# Fitting a nanobody to a Roadblock/LAMTOR2 domain

How does a binder cover a greasy patch bordered by charges? This site, on a Roadblock/LAMTOR2 domain-containing protein from Methanosarcinales, placed leucine, alanine and methionine beside aspartates and an arginine. Nonpolar groups gain from leaving water, whereas buried charges need new partners.

The target sequence: MVLPKEGGLTKSDELKSVLKDIELIGDIQASSIVSKDGLMMVSDCTGNVDADLIGAMVAMLIRSAGHVVEELQKGGVEYLLLHTESGDILIMNVCSGAILCVVTDKYENLGLTIVGMKKASDKIKNILGG

The starting nanobody: QVQLQESGGGLVQAGGSLRLSCAASGSISGNNFTGWYRQAPGKEREFVAAISSNGFPDYADSVKGRFTISRDNAKNTVYLQMNSLKPEDTAVYYCAVFLFGPDAKAYWGQGTQVTVSS

The predicted pose of the binder on its target:
């Protein structure tokens, strides 16, 4: 997926900068912005992992969570936390067209990570216009 | 290595039906899922439907109740039955296979055109 180019900087460049800002929080192993349809928009530090596969899995997780919260009449999903044996994976709804995913290798910065992701979510919404 | 070939696209009047096929050649083993995606002119590619290797389906809201995804493991083929087609369904439809495991990877087909006339 290729984002439209605006002015001198592409929206892809602006989104990548948002990911770099999140990574300053500390123990961020990887981060990405995925469309609601599971297509990778931008990523950073994802290593050898297939971007299309990660995007598809992240979108499927958020859709499945959405079905659960709808069935239980809890409104919409704000974020998922997968607390793993070696860090956390946070998947956050940003806006109608984007999902923010962050992977950490430690646990102690979880609160800072969530706050940082909320700030990043606002920036992403402004970049994508919505 | 997996190669995917979509077929079954074409021109159909609104309200009509088409069945798309995604035939996989090459080695597919282990957990996977196959998805259908579409891209209309001037728009971004969007999710349509997916089915896991165990047969569990998922659909985008815009196609629920009209489209049915299924698989035939003997033929290594996934089908998308599209009923009650609307002009908004006009797009190039892409098949993708997502393999899990040690060599996890996504594979994409070349796409098949679906055109729904009003």

Every structure and binding outcome here was computed, and none was measured. Each trial mutated the baseline, meaning the best nanobody so far. Residues were numbered sequentially along each chain, without an antibody scheme.

## 1. Positions 33, 58 and 104

The nanobody's binding loops received three mutations: F to Y at position 33 (CDR1), D to A at 58 (CDR2) and A to L at 104 (CDR3). F33 had rested on target A56 and M60, D58 had formed a salt bridge with target R63, and A104 had grazed target D50 and L53. The variant underperformed badly in silico, with no reliable binding geometry. Losing the charge pair may have contributed.

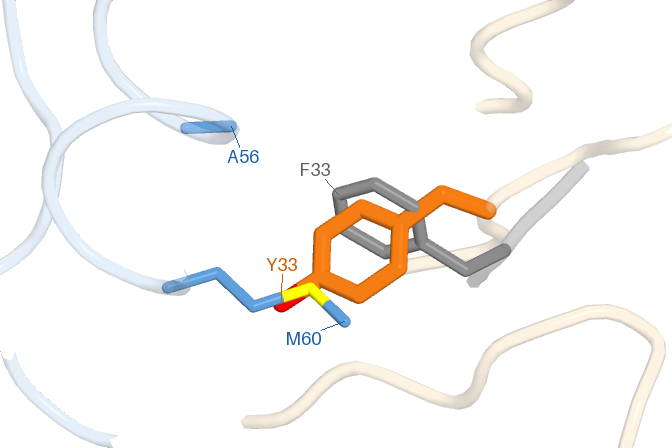
F to Y at position 33 near target A56 and M60, with the old side chain gray, the new one orange and target residues blue. These views use one predicted model apiece and draw its polar contacts as dashes; some don't hold up in repeat predictions, and the text doesn't count them.

## 2. Positions 33, 58 and 104

The same residues, with the same partners, changed differently: F to M at position 33, D to L at 58 and A to K at 104. A much weaker binder was expected. It could not be placed confidently, perhaps because both an aromatic ring and the salt bridge were gone.

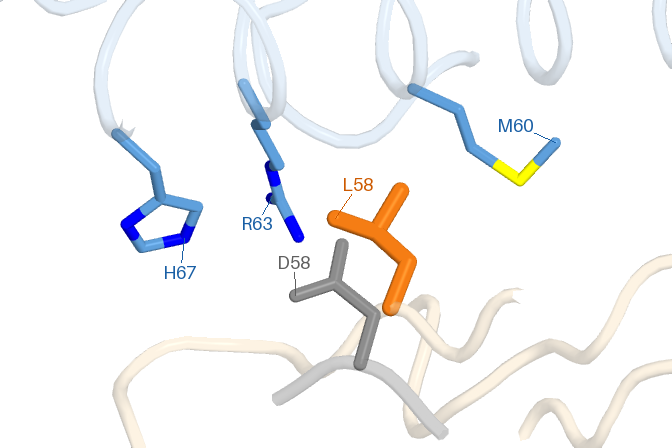
D to L at position 58, beside target M60, R63 and H67.

## 3. Positions 100 and 106

CDR3 took F to M at position 100 and A to S at 106. F100 had covered target L53 and M57, while the A106 backbone had hydrogen-bonded to target D50. This design far outperformed the start in silico and became the baseline.

S106 kept the backbone bond and added another through its hydroxyl, a natural partner for a carboxylate. M100 retained only target M57, which nanobody F33 now reached too. The extra hydrogen bond and the repacking could both have helped.

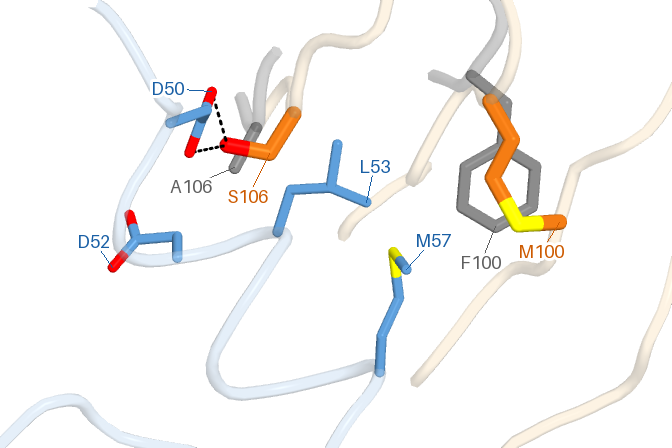
A to S at position 106 and F to M at 100, with target D50, D52, L53 and M57.

## 4. Positions 57, 100 and 104

Next came P to T at position 57 (CDR2), M to I at 100 and A to G at 104. P57 had lacked a steady partner, M100 had lain against target M57, and A104 had brushed target L53. Predicted binding was essentially unchanged, so the baseline stayed. I100 still met target M57, suggesting that either nonpolar chain could serve, and G104 skimmed target D50 and L53.

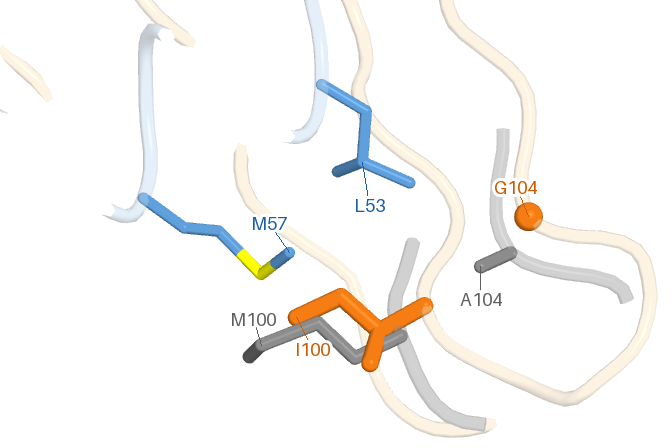
M to I at position 100 and A to G at 104, near target L53 and M57.

## 5. Positions 98, 100 and 106

This trial combined F to L at position 98, M to N at 100 and S to R at 106, all in CDR3. F98 had spanned target D52, L53 and A56, with M100 on target M57 and S106 bonded to target D50. In silico, the variant underperformed severely and found no convincing fit. Lost nonpolar surface and the missing hydroxyl were both plausible causes.

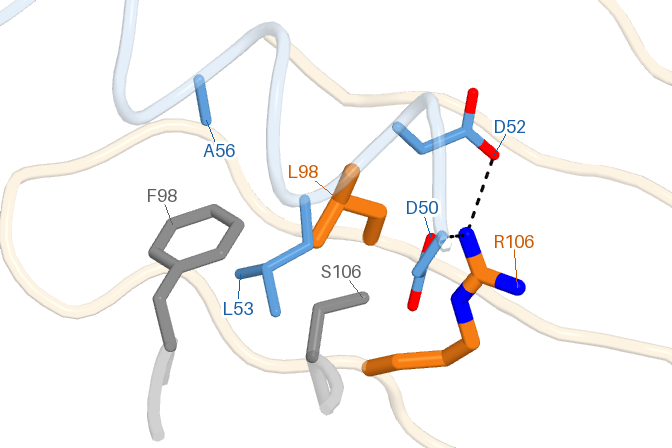
S to R at position 106 and F to L at 98, with target D50, D52, L53 and A56.

## 6. Positions 58, 98 and 99

The mutations were D to K at position 58, F to M at 98 and L to I at 99. D58 had paired with target R63 and hydrogen-bonded to target H67. F98 had covered target D52, L53 and A56, while L99 had only grazed that leucine. The result was expected to bind far more weakly, and its placement was uncertain. Lysine may have repelled the target's arginine.

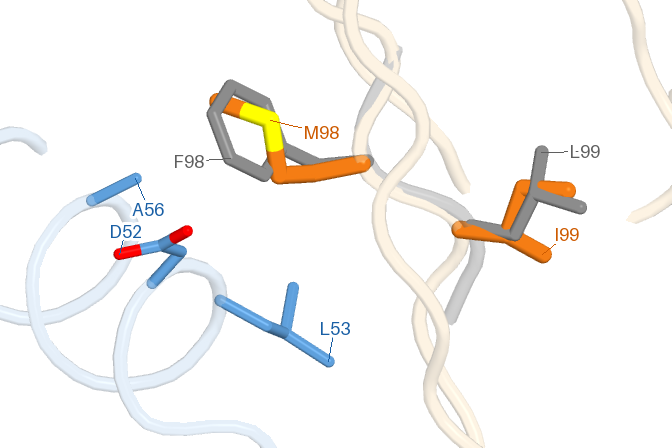
F to M at position 98 and L to I at 99, overlaid on the baseline's pose by target D52, L53 and A56.

## 7. Positions 33, 98 and 106

F to N at position 33 accompanied F to Y at 98 and S to R at 106. Both rings had sat around target A56, and the serine had held target D50. The design underperformed heavily in silico. No trustworthy complex emerged, though added polarity probably suited the greasy patch poorly.

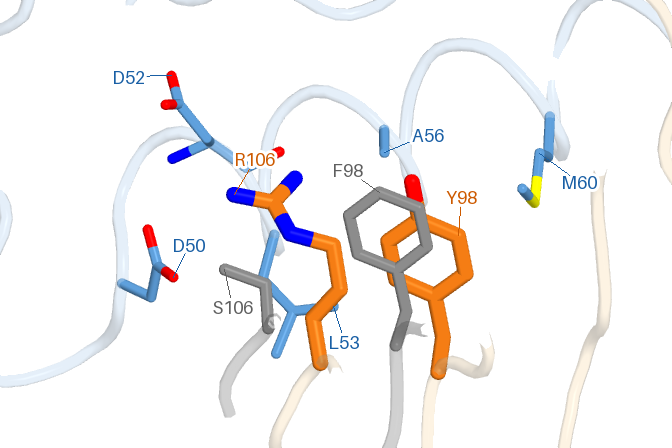
F to Y at position 98 and S to R at 106, among target D50, D52, L53, A56 and M60.

## 8. Positions 100, 103 and 104

CDR3 received M to I at position 100, D to N at 103 and A to G at 104. M100 had contacted target M57, A104 had brushed target L53, and D103 had touched nothing consistently. Expected to be a stronger binder, this variant became the baseline.

I100 and G104 behaved as in trial 4, and N103 found no stable partner, so contacts did not explain the gain. Removing a negative charge near an acidic surface may have helped, or trial 4's threonine may have masked a benefit.

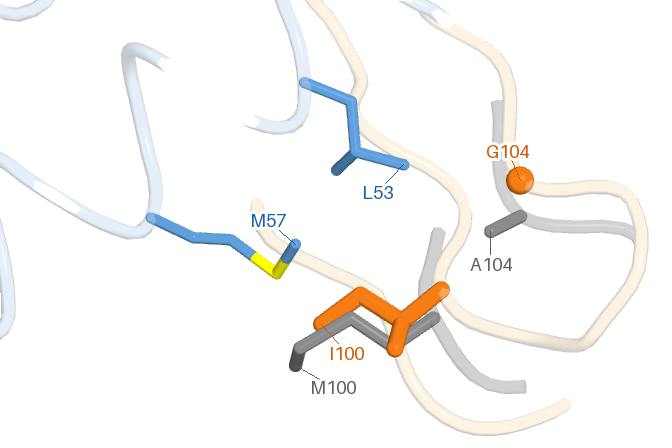
M to I at position 100 and A to G at 104, beside target L53 and M57.

## 9. Positions 33 and 58

F to M at position 33 replaced the ring on target A56, M57 and M60, while D to W at 58 replaced the partner of target R63. The pair underperformed in silico. M33 lost target M57. W58 hydrogen-bonded to target S64 and, along with framework F47, leaned on target M60. These additions apparently could not repay the lost ring and salt bridge.

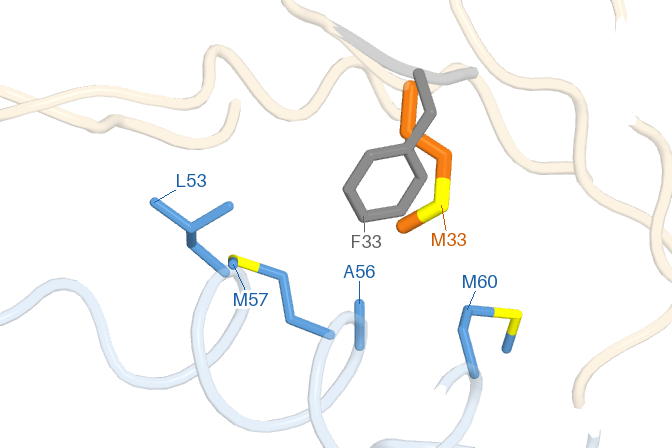
F to M at position 33, facing target L53, A56, M57 and M60.

## 10. Positions 33 and 58

The same ring and salt bridge were altered by F to R at position 33 and D to N at 58. Far weaker binding was expected, with no dependable pose. Arginine would have brought charge onto nonpolar surface, and neutral asparagine could not form an ion pair.

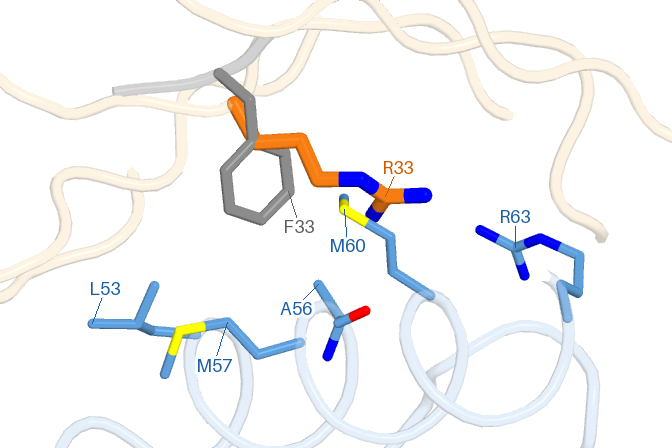
F to R at position 33, superimposed on the baseline's pose near target L53, A56, M57, M60 and R63.

## 11. Positions 98 and 104

F to L at position 98 came with G to P at 104. F98 had lain across target D52, L53 and A56, and G104 had skimmed target D50 and L53. The variant greatly underperformed in silico and lacked a clear placement. Leucine may have covered too little, or proline may have distorted the loop.

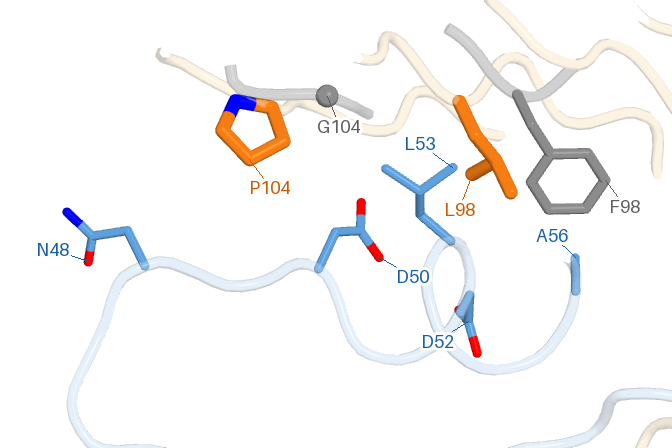
F to L at position 98 and G to P at 104, with target N48, D50, D52, L53 and A56.

## 12. Positions 58 and 98

Here D to L at position 58 joined F to L at 98, changing the partners of target R63 and of target D52, L53 and A56. This was expected to be a much weaker binder. Its pose was unresolved, but leucine could supply neither a charge nor a flat aromatic face.

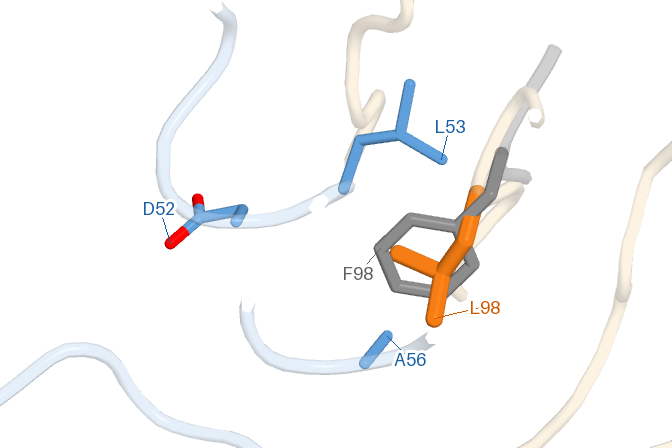
F to L at position 98, laid onto the baseline's pose beside target D52, L53 and A56.

## 13. Positions 58 and 104

D to E at position 58 lengthened the acid paired with target R63, and G to R at 104 added a side chain beside target D50 and L53. The design underperformed in silico by a wide margin.

E58 lost the salt bridge, instead touching target M60 and hydrogen-bonding to target S64 and H67. R104 lay against target L53. Reach may therefore have mattered as well as charge at 58, although the new arginine could also have been responsible.

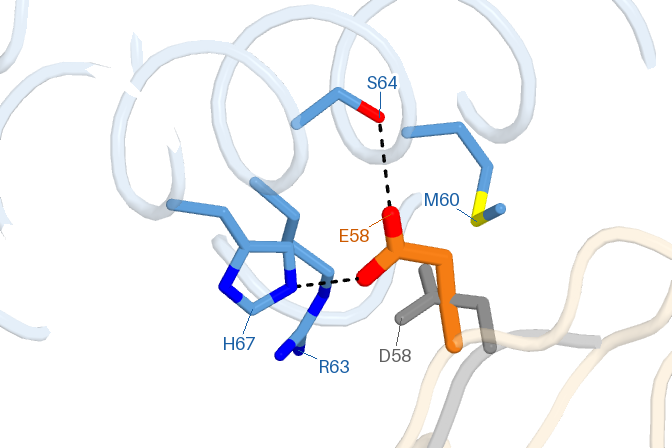
D to E at position 58, among target M60, R63, S64 and H67.

## 14. Positions 100, 104 and 106

Three starting residues returned: I to F at position 100, G to A at 104 and S to A at 106. I100 had met target M57, G104 had grazed target D50 and L53, and S106 had bonded to that aspartate. A weaker binder was expected. F100 regained target L53, A104 kept glycine's light contacts, and A106 touched target D52. Only the backbone bond to target D50 remained at 106, a likely cost.

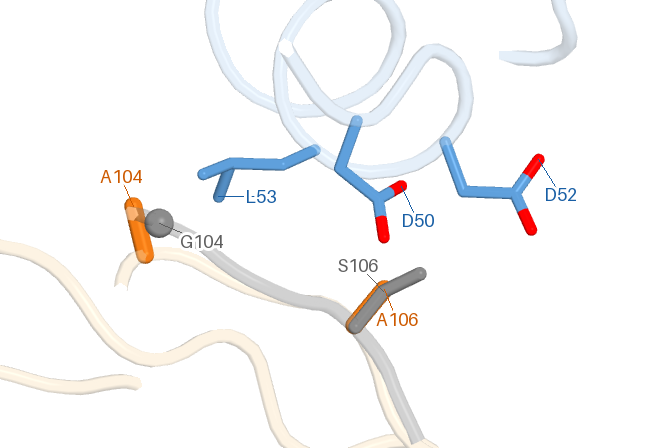
S to A at position 106 and G to A at 104, near target D50, D52 and L53.

## 15. Positions 33, 100 and 105

This trial made F to L at position 33, I to Y at 100 and K to H at 105. F33 had covered target A56, M57 and M60, I100 had shared target M57, and K105 had brushed target D50 and L53. In silico it underperformed sharply. L33 kept only target M60, Y100 added target L53, and H105 stayed peripheral. Reduced coverage at 33 probably contributed.

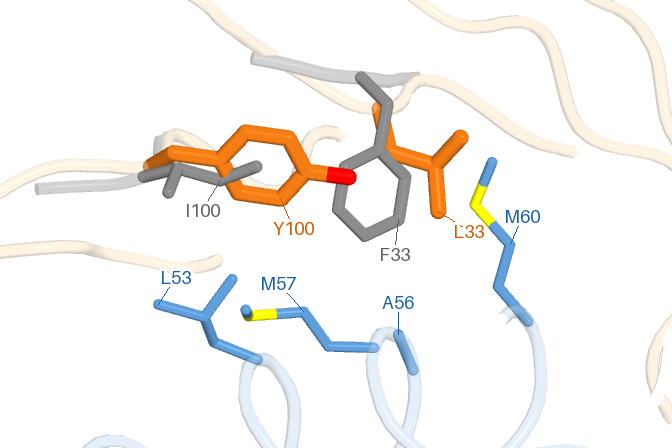
F to L at position 33 and I to Y at 100, with target L53, A56, M57 and M60.

## 16. Positions 54, 57 and 100

N to D at position 54 and P to L at 57 changed CDR2 residues without steady contacts, while I to V at 100 shortened the chain on target M57. The variant outperformed the baseline in silico and replaced it.

V100 still reached target M57. D54 and L57 made no lasting contact, but neighbouring F56 now settled against target M60. The CDR2 mutations may have repositioned that ring, though none was tested alone.

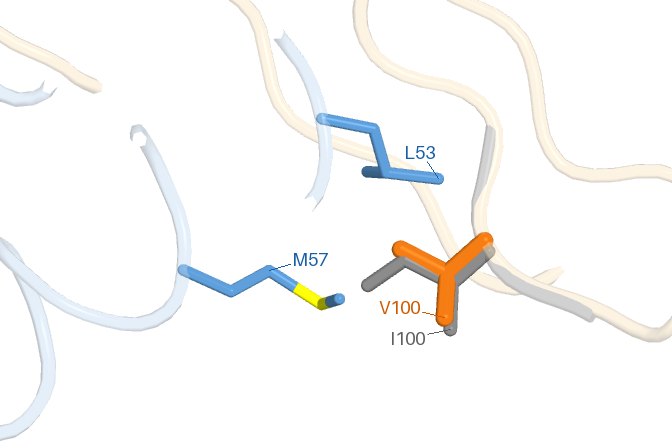
I to V at position 100, beside target L53 and M57.

## 17. Positions 100, 104 and 106

CDR3 took V to F at position 100, G to F at 104 and S to I at 106. V100 had touched target M57, G104 had skimmed target D50 and L53, and S106 had bonded to target D50. The expectation was a far weaker binder, with no credible placement. Crowding and loss of the hydroxyl were possible reasons.

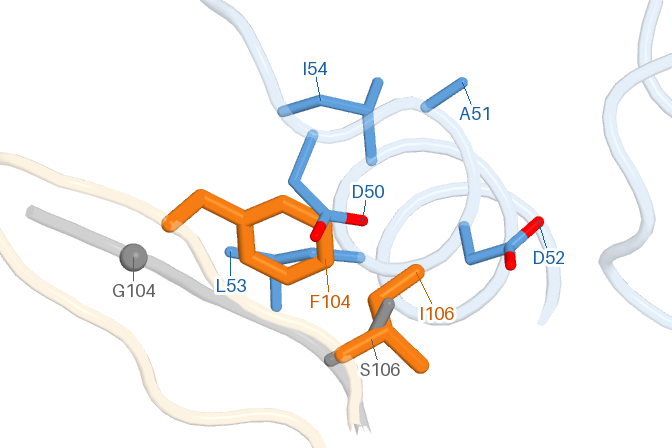
G to F at position 104 and S to I at 106, overlaid on the baseline's pose along target D50 to I54.

## 18. Positions 33, 99 and 106

F to Y at position 33 was combined with L to W at 99 and S to A at 106. F33 had spanned target L53, A56, M57 and M60, L99 had grazed target L53, and S106 had held target D50. The design underperformed drastically in silico.

Y33 retained only target M60, W99 gained nothing, and A106 traded its hydrogen bonds for contact with target D52. Tyrosine's hydroxyl may have resisted burial, compounding the loss at 106.

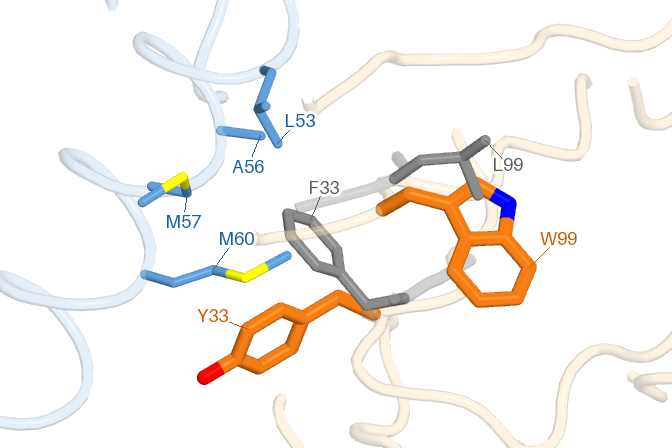
F to Y at position 33 and L to W at 99, with target L53, A56, M57 and M60.

## What this target wanted

The best design came from trial 16: QVQLQESGGGLVQAGGSLRLSCAASGSISGNNFTGWYRQAPGKEREFVAAISSDGFLDYADSVKGRFTISRDNAKNTVYLQMNSLKPEDTAVYYCAVFLVGPNGKSYWGQGTQVTVSS

It carried D54, L57, V100, N103, G104 and S106, and was expected to be a much stronger binder than the start. Its interface was modelled with moderate confidence.

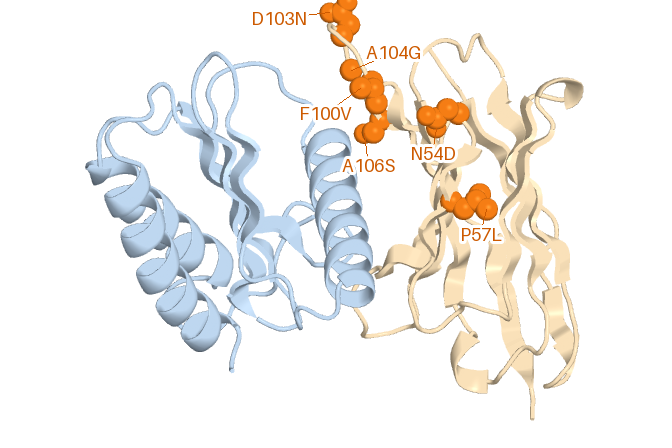
The final complex, with the target pale blue, the nanobody pale orange and side chains differing from the start as orange spheres.

The predictions favored phenylalanines at nanobody positions 33 and 98, together covering target L53, A56, M57 and M60, supported by F56 and a modest nonpolar chain at 100. At the charged rim they favored short polar partners: aspartate at 58 for target R63 and serine at 106 for target D50. Position 104 did best when small. The framework contacts, including F47 with target D37 and R63 and W108 with target D52, went untested.

The predictions disfavored designs that replaced either core phenylalanine, changed the charge or reach at 58, removed the hydroxyl at 106, or put bulk or proline at 104. Because mutations always came in groups, each of these preferences remained an inference.